The target is prefoldin subunit alpha from Candidatus Pacearchaeota, possibly just one domain of it.

Target sequence: MKEKNEIDAEKIFQLKLFEKRINELQQQIQVIEEKINEIEYLKNGLDEIENSNDKEILSQIGPGIFVKTKLIENKKVFVDIGSKNICEKSIEEAKEFLTRQIKKIRDVREELVEEIEKIIKNLQEGKF

Starting nanobody, numbered sequentially along the chain: EVQLVESGGGLVQAGGSLRLSCVASGITLNRYETAWYRQPPGNERDWVATIKGDNTSPADSVKGRFTVSRDNAKNTLYLQMNSLEPEDTATYYCWDDILMIWGQGTLVTVSS

In silico complex, binder last:
Amino acid sequence: MKEKNEIDAEKIFQLKLFEKRINELQQQIQVIEEKINEIEYLKNGLDEIENSNDKEILSQIGPGIFVKTKLIENKKVFVDIGSKNICEKSIEEAKEFLTRQIKKIRDVREELVEEIEKIIKNLQEGKF
Amino acid sequence: EVQLVESGGGLVQAGGSLRLSCVASGITLNRYETAWYRQPPGNERDWVATIKGDNTSPADSVKGRFTVSRDNAKNTLYLQMNSLEPEDTATYYCWDDILMIWGQGTLVTVSS
């Protein structure tokens, strides 16, 4: 009776650890899905720059505050790629770069999803 | 709300040592490619060292003097800087290549 109660308490504790781990992984997935959405939004912004009427755009200077500006250049942008100095890229090259970054992020998401699936499978089979 | 926060900068004499820290929140660093960069006053940002998984790659200019490492339990990236020279004076930044995010930086000043 006392030994069975200790085993039951250990199982409950292990289940809580697995639940906590799944929640942590789900939160990380949410963060990286938000990053993907930001990058997709950025890609749409690059199209707006390239297709701007007479190179006129609204440029944000703070939350909710914009100024009307005229682009010096709307066929190229400068991209900070981290590993070296800021690089000039065409709009198409910048979109291709951002698409590659989304793929890297999706690969991380796949790893997180696979880890969750392994935990759930072990829980369903009663193997801890 | 991913954040990278650097610390450990300060004033040090030439030949001295410092250890910089970059604490991450919102992600687990060991799944990502992270790096140290530095920006000397009035100059462009230079790559210092990268870590991906267990593999580290220092820039030639700091090879043998600087060591990058990661403590997964603390979710922290470190830069151990030895044999510091005045040319190492810069603001040091933590960068994640996959998420394309920067920390705010920590200033290192090396006096002669």

The site spans helical target residues Arg21 to Ile39 and Phe97 to Glu115, plus a loop around Gly82. All structures and binding outcomes here are computed, not measured. Each trial edits the reference, the best binder so far, and the partners named for a binder residue always belong to the target.

Trial 1 puts alanine in place of Gly26, isoleucine in place of Thr28 and tryptophan in place of Tyr32, all in CDR1. Gly26 grazes Gln28 and Val31, Thr28 hydrogen-bonds to Gln28, and Tyr32 rests on Val108. The predicted effect on binding is positive, and all three edits carry forward. Trp32 covers Ile32 as well as Val108, while Ala26 and Ile28 make little contact. The larger ring plausibly suits this hydrophobic patch, though it is not tested alone.

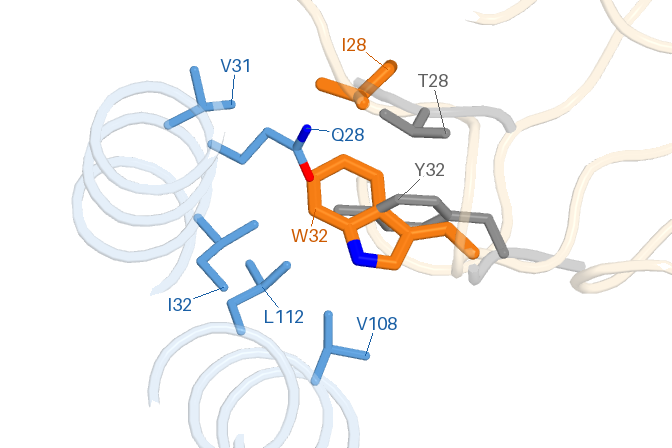
Tryptophan in place of Tyr32 and isoleucine in place of Thr28 near target Gln28, Ile32 and Val108, with old side chains gray, new ones orange and target residues blue. These views use one predicted model apiece and draw its polar contacts as dashes; a bond that most other predictions lack is treated as absent in the text.

Trial 2 places glycine at Ala26, serine at Arg31 and valine at CDR3's Ile98. Ala26 brushes Val31, Arg31 pairs with Glu115 near the like-charged Arg21, and Ile98 contacts Gln101, Lys104 and Val108. Binding is computed to weaken. Ser31 hydrogen-bonds to Glu111, and Val98 touches only Ile105. The shorter side chains probably reach too little of the helix.

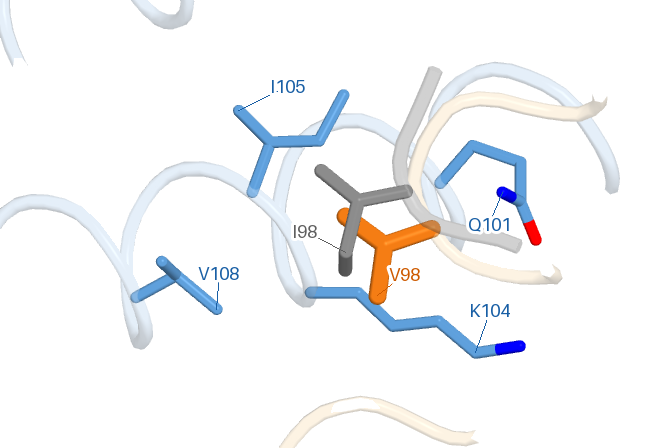
Valine in place of Ile98, with target Gln101, Lys104, Ile105 and Val108.

Trial 3 has leucine in place of Ile27, which lies against Glu24 and Gln28, and glycine in place of Leu99, which lies against Lys35. Given these edits, expected binding is diminished. Leu27 shifts toward Val31. Gly99 keeps a backbone hydrogen bond to Lys35 but has no side chain to bury, a likely cost.

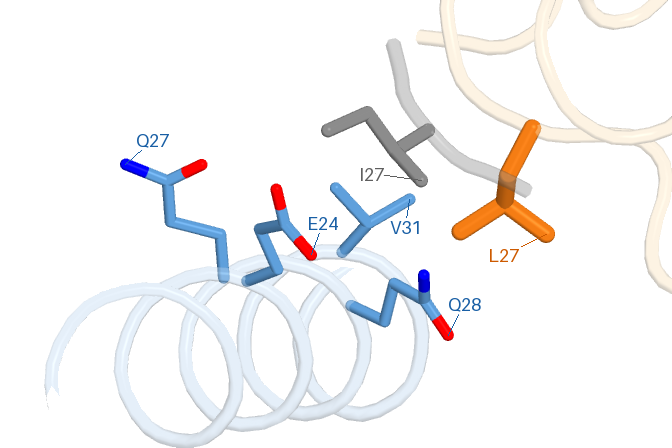
Leucine in place of Ile27, with target Glu24, Gln28 and Val31.

Trial 4 tries tyrosine in place of Trp32, which covers Ile32 and Val108, and valine in place of Asp97, which pairs with Lys104. With both applied, predicted binding is greatly reduced. Tyr32 loses Ile32, and Val97 retains only its backbone bond to Gln101. Reduced hydrophobic cover and the lost acid may both contribute.

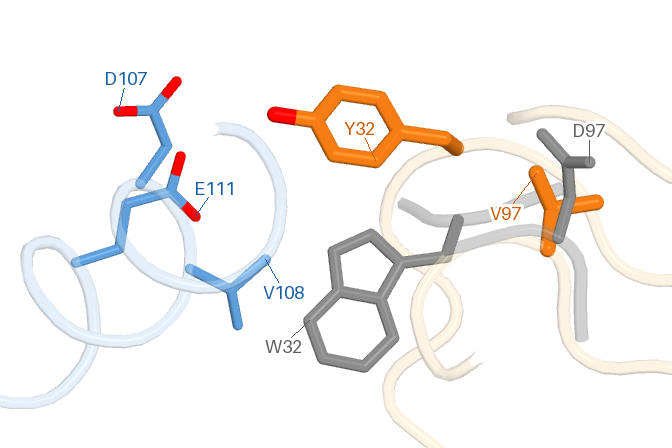
Tyrosine in place of Trp32 and valine in place of Asp97, with the old binder overlaid on the new pose and target Asp107, Val108 and Glu111 drawn.

Trial 5 introduces glutamate in place of Ile28 and lysine in place of CDR2's Gly53, neither of which has a steady partner. Modelled engagement improves, and this becomes the reference. Glu28 forms a salt bridge with Arg21 and hydrogen-bonds to Gln28, while Lys53 pairs with Glu111. Binder Trp32 also reaches Ile105, though Asp97 releases Lys104. Complementary charge at previously idle positions is the likely gain.

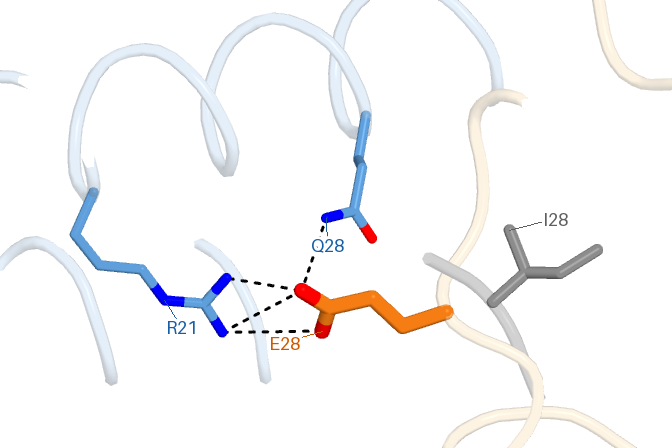
Glutamate in place of Ile28 near target Arg21 and Gln28, with the old binder overlaid on the new pose.

Trial 6 uses isoleucine in place of Ala26, which sits on Val31, and arginine in place of Glu28, the partner of Arg21. The binder is predicted to underperform the reference. Ile26 moves to Gln27, and Arg28 only skims Gln28. A positive charge presumably fits poorly near the target's arginine.

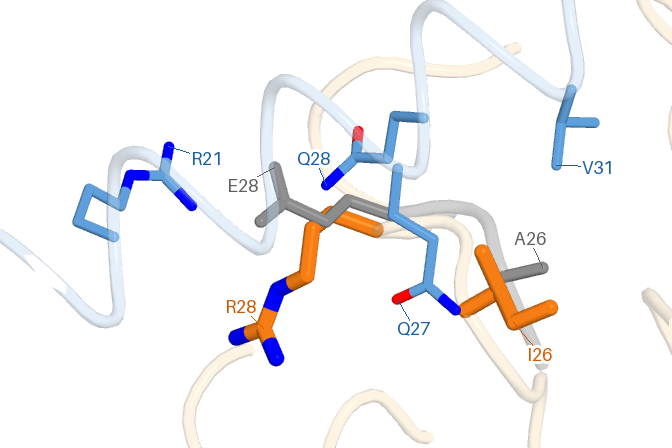
Isoleucine in place of Ala26 and arginine in place of Glu28, with target Arg21, Gln27, Gln28 and Val31.

Trial 7 puts serine in place of Ile27, now just grazing Gln28, and tyrosine in place of Lys53, paired with Glu111. The computed effect on binding is negative. Ser27 remains peripheral, Tyr53 hydrogen-bonds to Glu111, and binder Arg31 loses its own bridge to that acid. A neutral hydroxyl may be a poor substitute for charge here.

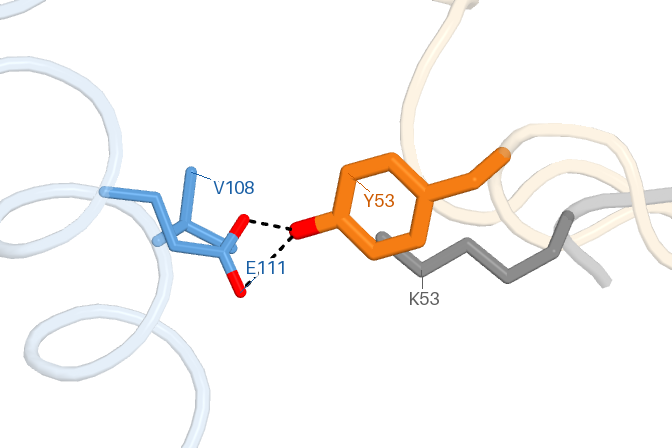
Tyrosine in place of Lys53, with target Val108 and Glu111.

Trial 8 combines leucine in place of Glu28, valine in place of Trp32 and aspartate in place of Ile101. Glu28 holds Arg21 and Gln28, Trp32 spans Ile32, Ile105 and Val108, and Ile101 brushes Lys35. The prediction is much weaker binding. Leu28 merely leans on Gln28, Val32 has no steady contact, and Asp101 stays marginal. The charge pair and hydrophobic cover are probably both missed.

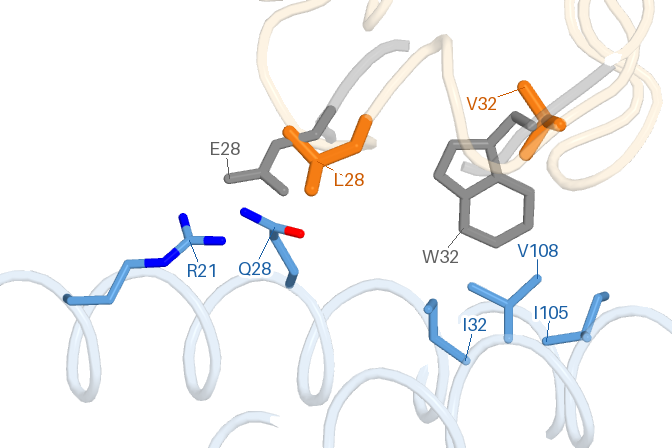
Leucine in place of Glu28 and valine in place of Trp32, with target Arg21, Gln28, Ile32, Ile105 and Val108.

Trial 9 has isoleucine in place of Arg31 and glutamate in place of the peripheral Ile101. Arg31 lies across Val108 and Leu112 and bridges to Glu111 and Glu115. Expected binding falls steeply. Ile31 keeps only Leu112, and Glu101 gains a salt bridge with Lys35. That bridge apparently cannot offset the contacts lost around CDR1.

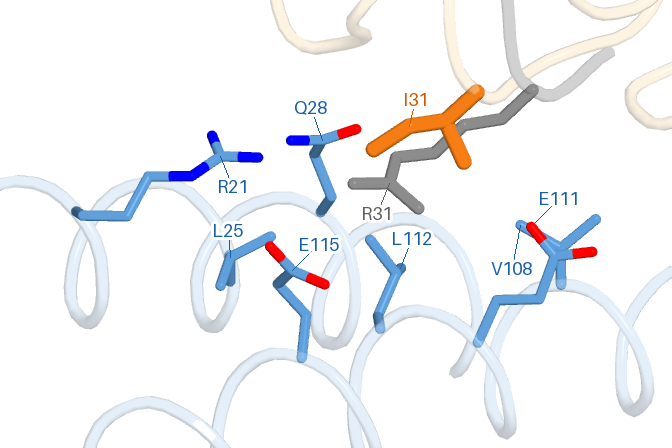
Isoleucine in place of Arg31, with target Val108, Glu111, Leu112 and Glu115.

Trial 10 tries glycine in place of Trp95, which covers loop residues Ile81 and Gly82, and asparagine in place of Leu99, which lies on Lys35 and Ile105. With these applied, modelled binding is reduced. Gly95 loses the loop, framework Tyr37 lets go of Gly82, and Asn99 keeps only the backbone bond. Both positions seem to need nonpolar surface.

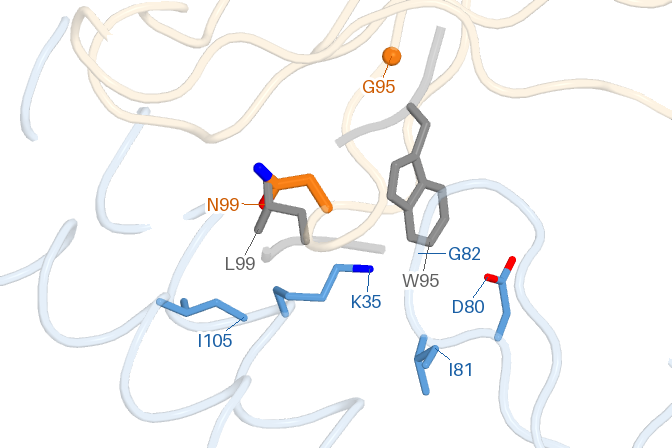
Glycine in place of Trp95 and asparagine in place of Leu99, with target Lys35, Ile81, Gly82 and Ile105.

Trial 11 introduces histidine in place of Glu28, glutamine in place of Trp95 and tyrosine in place of Ile98. The old residues hold, respectively, Arg21 and Gln28, the Gly82 loop, and Gln101, Lys104 and Ile105. Predicted engagement is far below the reference. His28 keeps Gln28 but not Arg21, Gln95 has no steady partner, and Tyr98 lies on Lys104 and Val108 without the Gln101 backbone bond. Any of these losses could matter.

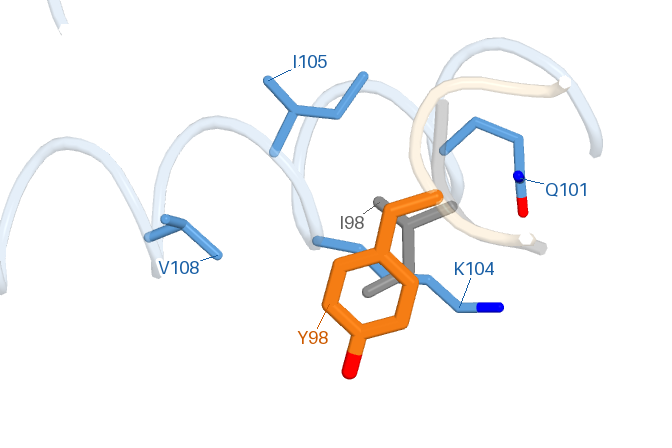
Tyrosine in place of Ile98, with target Gln101, Lys104, Ile105 and Val108.

Trial 12 puts leucine in place of Glu28, paired with Arg21, and methionine in place of Arg31, paired with Glu111 and Glu115. This binder is computed to underperform. Leu28 rests on Gln28, and Met31 on Glu111 and Leu112. Nonpolar contact alone seems insufficient among these charged residues.

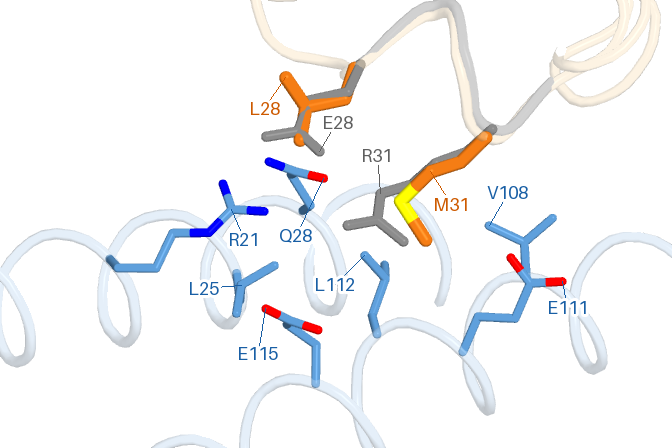
Leucine in place of Glu28 and methionine in place of Arg31, with target Arg21, Gln28, Glu111, Leu112 and Glu115.

Trial 13 uses lysine in place of Glu28, the partner of Arg21, and tyrosine in place of Leu99, which touches Lys35 and Ile105. The predicted effect is strongly negative. Lys28 hardly reaches Gln28, Tyr99 trades Ile105 for Val31, and binder Met100 loses Ile39. The reversed charge and a ring that unsettles CDR3 are both plausible causes.

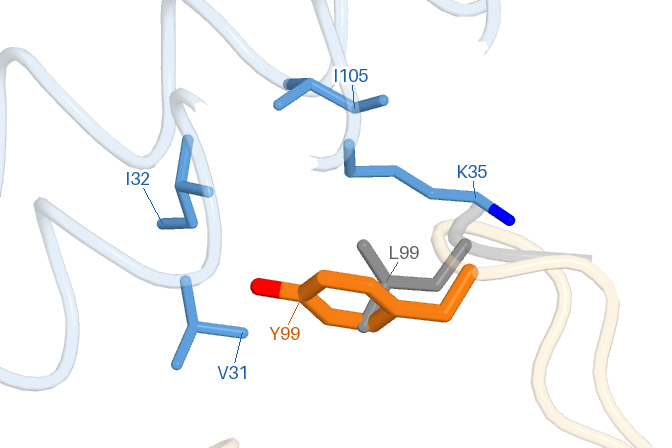
Tyrosine in place of Leu99, with target Val31, Ile32, Lys35 and Ile105.

Trial 14 combines arginine in place of Glu28, glycine in place of Lys53 and tyrosine in place of Asp97. The old residues bond to Arg21, Glu111 and Gln101, respectively. Binding is computed to weaken sharply. Arg28 leans on Gln28, Gly53 has no steady contact, and Tyr97 preserves the backbone bond to Gln101. The vanished salt bridges to Arg21 and Glu111 probably explain much of the drop.

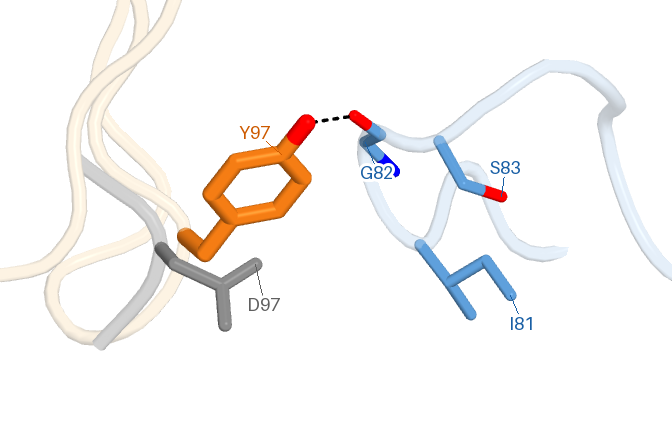
Tyrosine in place of Asp97, with target Ile81, Gly82 and Ser83.

Trial 15 has tyrosine in place of Arg31 and aspartate in place of Ile98. Arg31 pairs with Glu111 and Glu115 but sits near Arg21, and Ile98 lies on Lys104 and Ile105. Expected binding improves, and both edits carry forward. Tyr31 covers Val108, Glu111 and Leu112 and hydrogen-bonds to Arg21 and Glu115. Asp98 and binder Asp97 both bridge to Lys104. Tyrosine seems to offer reach and a polar tip without repelling Arg21, though the credit cannot be divided between the edits.

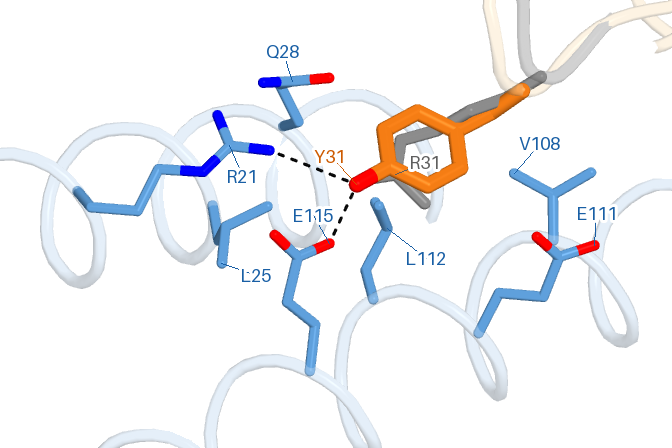
Tyrosine in place of Arg31, with target Arg21, Val108, Glu111, Leu112 and Glu115.

Trial 16 tries valine in place of Ile27, which skims Gln28 and Val31, and glutamate in place of Asp97, which bonds to Gln101 and Lys104. Predicted binding is about maintained, so the reference stands. Val27 stays peripheral, and Glu97 keeps Gln101 but loses the salt bridge. That bridge looks dispensable, perhaps because Asp98 also serves Lys104.

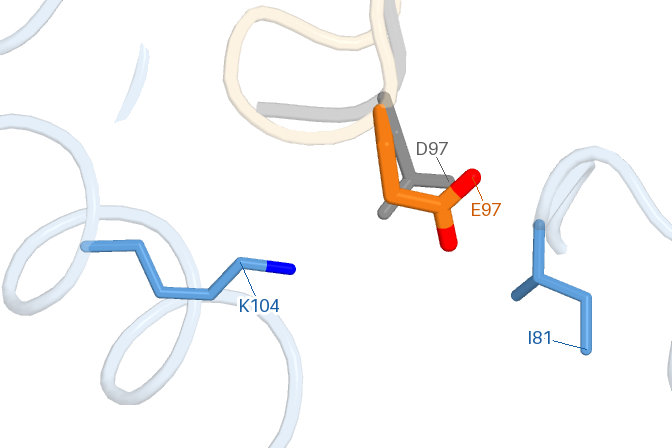
Glutamate in place of Asp97, with target Ile81 and Lys104.

The best design comes from trial 15. It carries Ala26, Glu28, Tyr31, Trp32, Lys53 and Asp98, and is predicted to bind far better than the start, with a confidently modelled interface.

Final sequence: EVQLVESGGGLVQAGGSLRLSCVASAIELNYWETAWYRQPPGNERDWVATIKKDNTSPADSVKGRFTVSRDNAKNTLYLQMNSLEPEDTATYYCWDDDLMIWGQGTLVTVSS

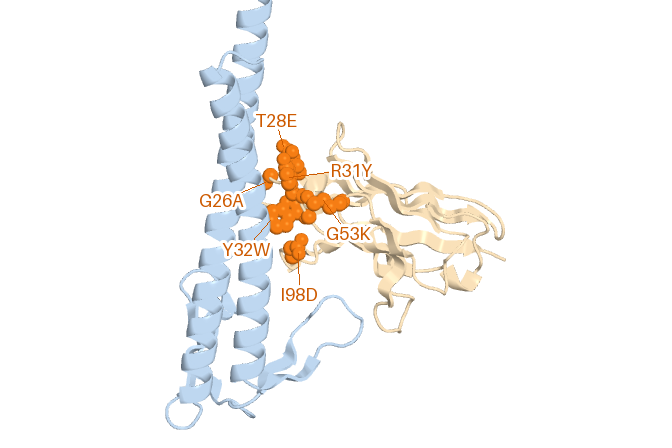
The final complex, with the target pale blue, the binder pale orange and side chains that differ from the start as orange spheres.

Although no edit is tested alone, the predictions favor a hydrophobic center ringed by complementary charges. Binder Trp32 covers target Ile32, Ile105 and Val108, Leu99 lies on Lys35 and Ile105, and Met100 contacts Ile39 and Phe97. Around them, the binder does best with an acid at 28 for Arg21, lysine at 53 for Glu111, acids at 97 and 98 near Lys104, and tyrosine at 31 linking Arg21 to Glu115. Binder Tyr37, Trp95 and Trp102 rest on the Gly82 loop, with Arg45 pairing with Asp80.

The predictions disfavor positive charge at binder position 28, short or purely nonpolar side chains at 31, anything smaller than tryptophan at 32 or 95, and glycine, asparagine or tyrosine at 99.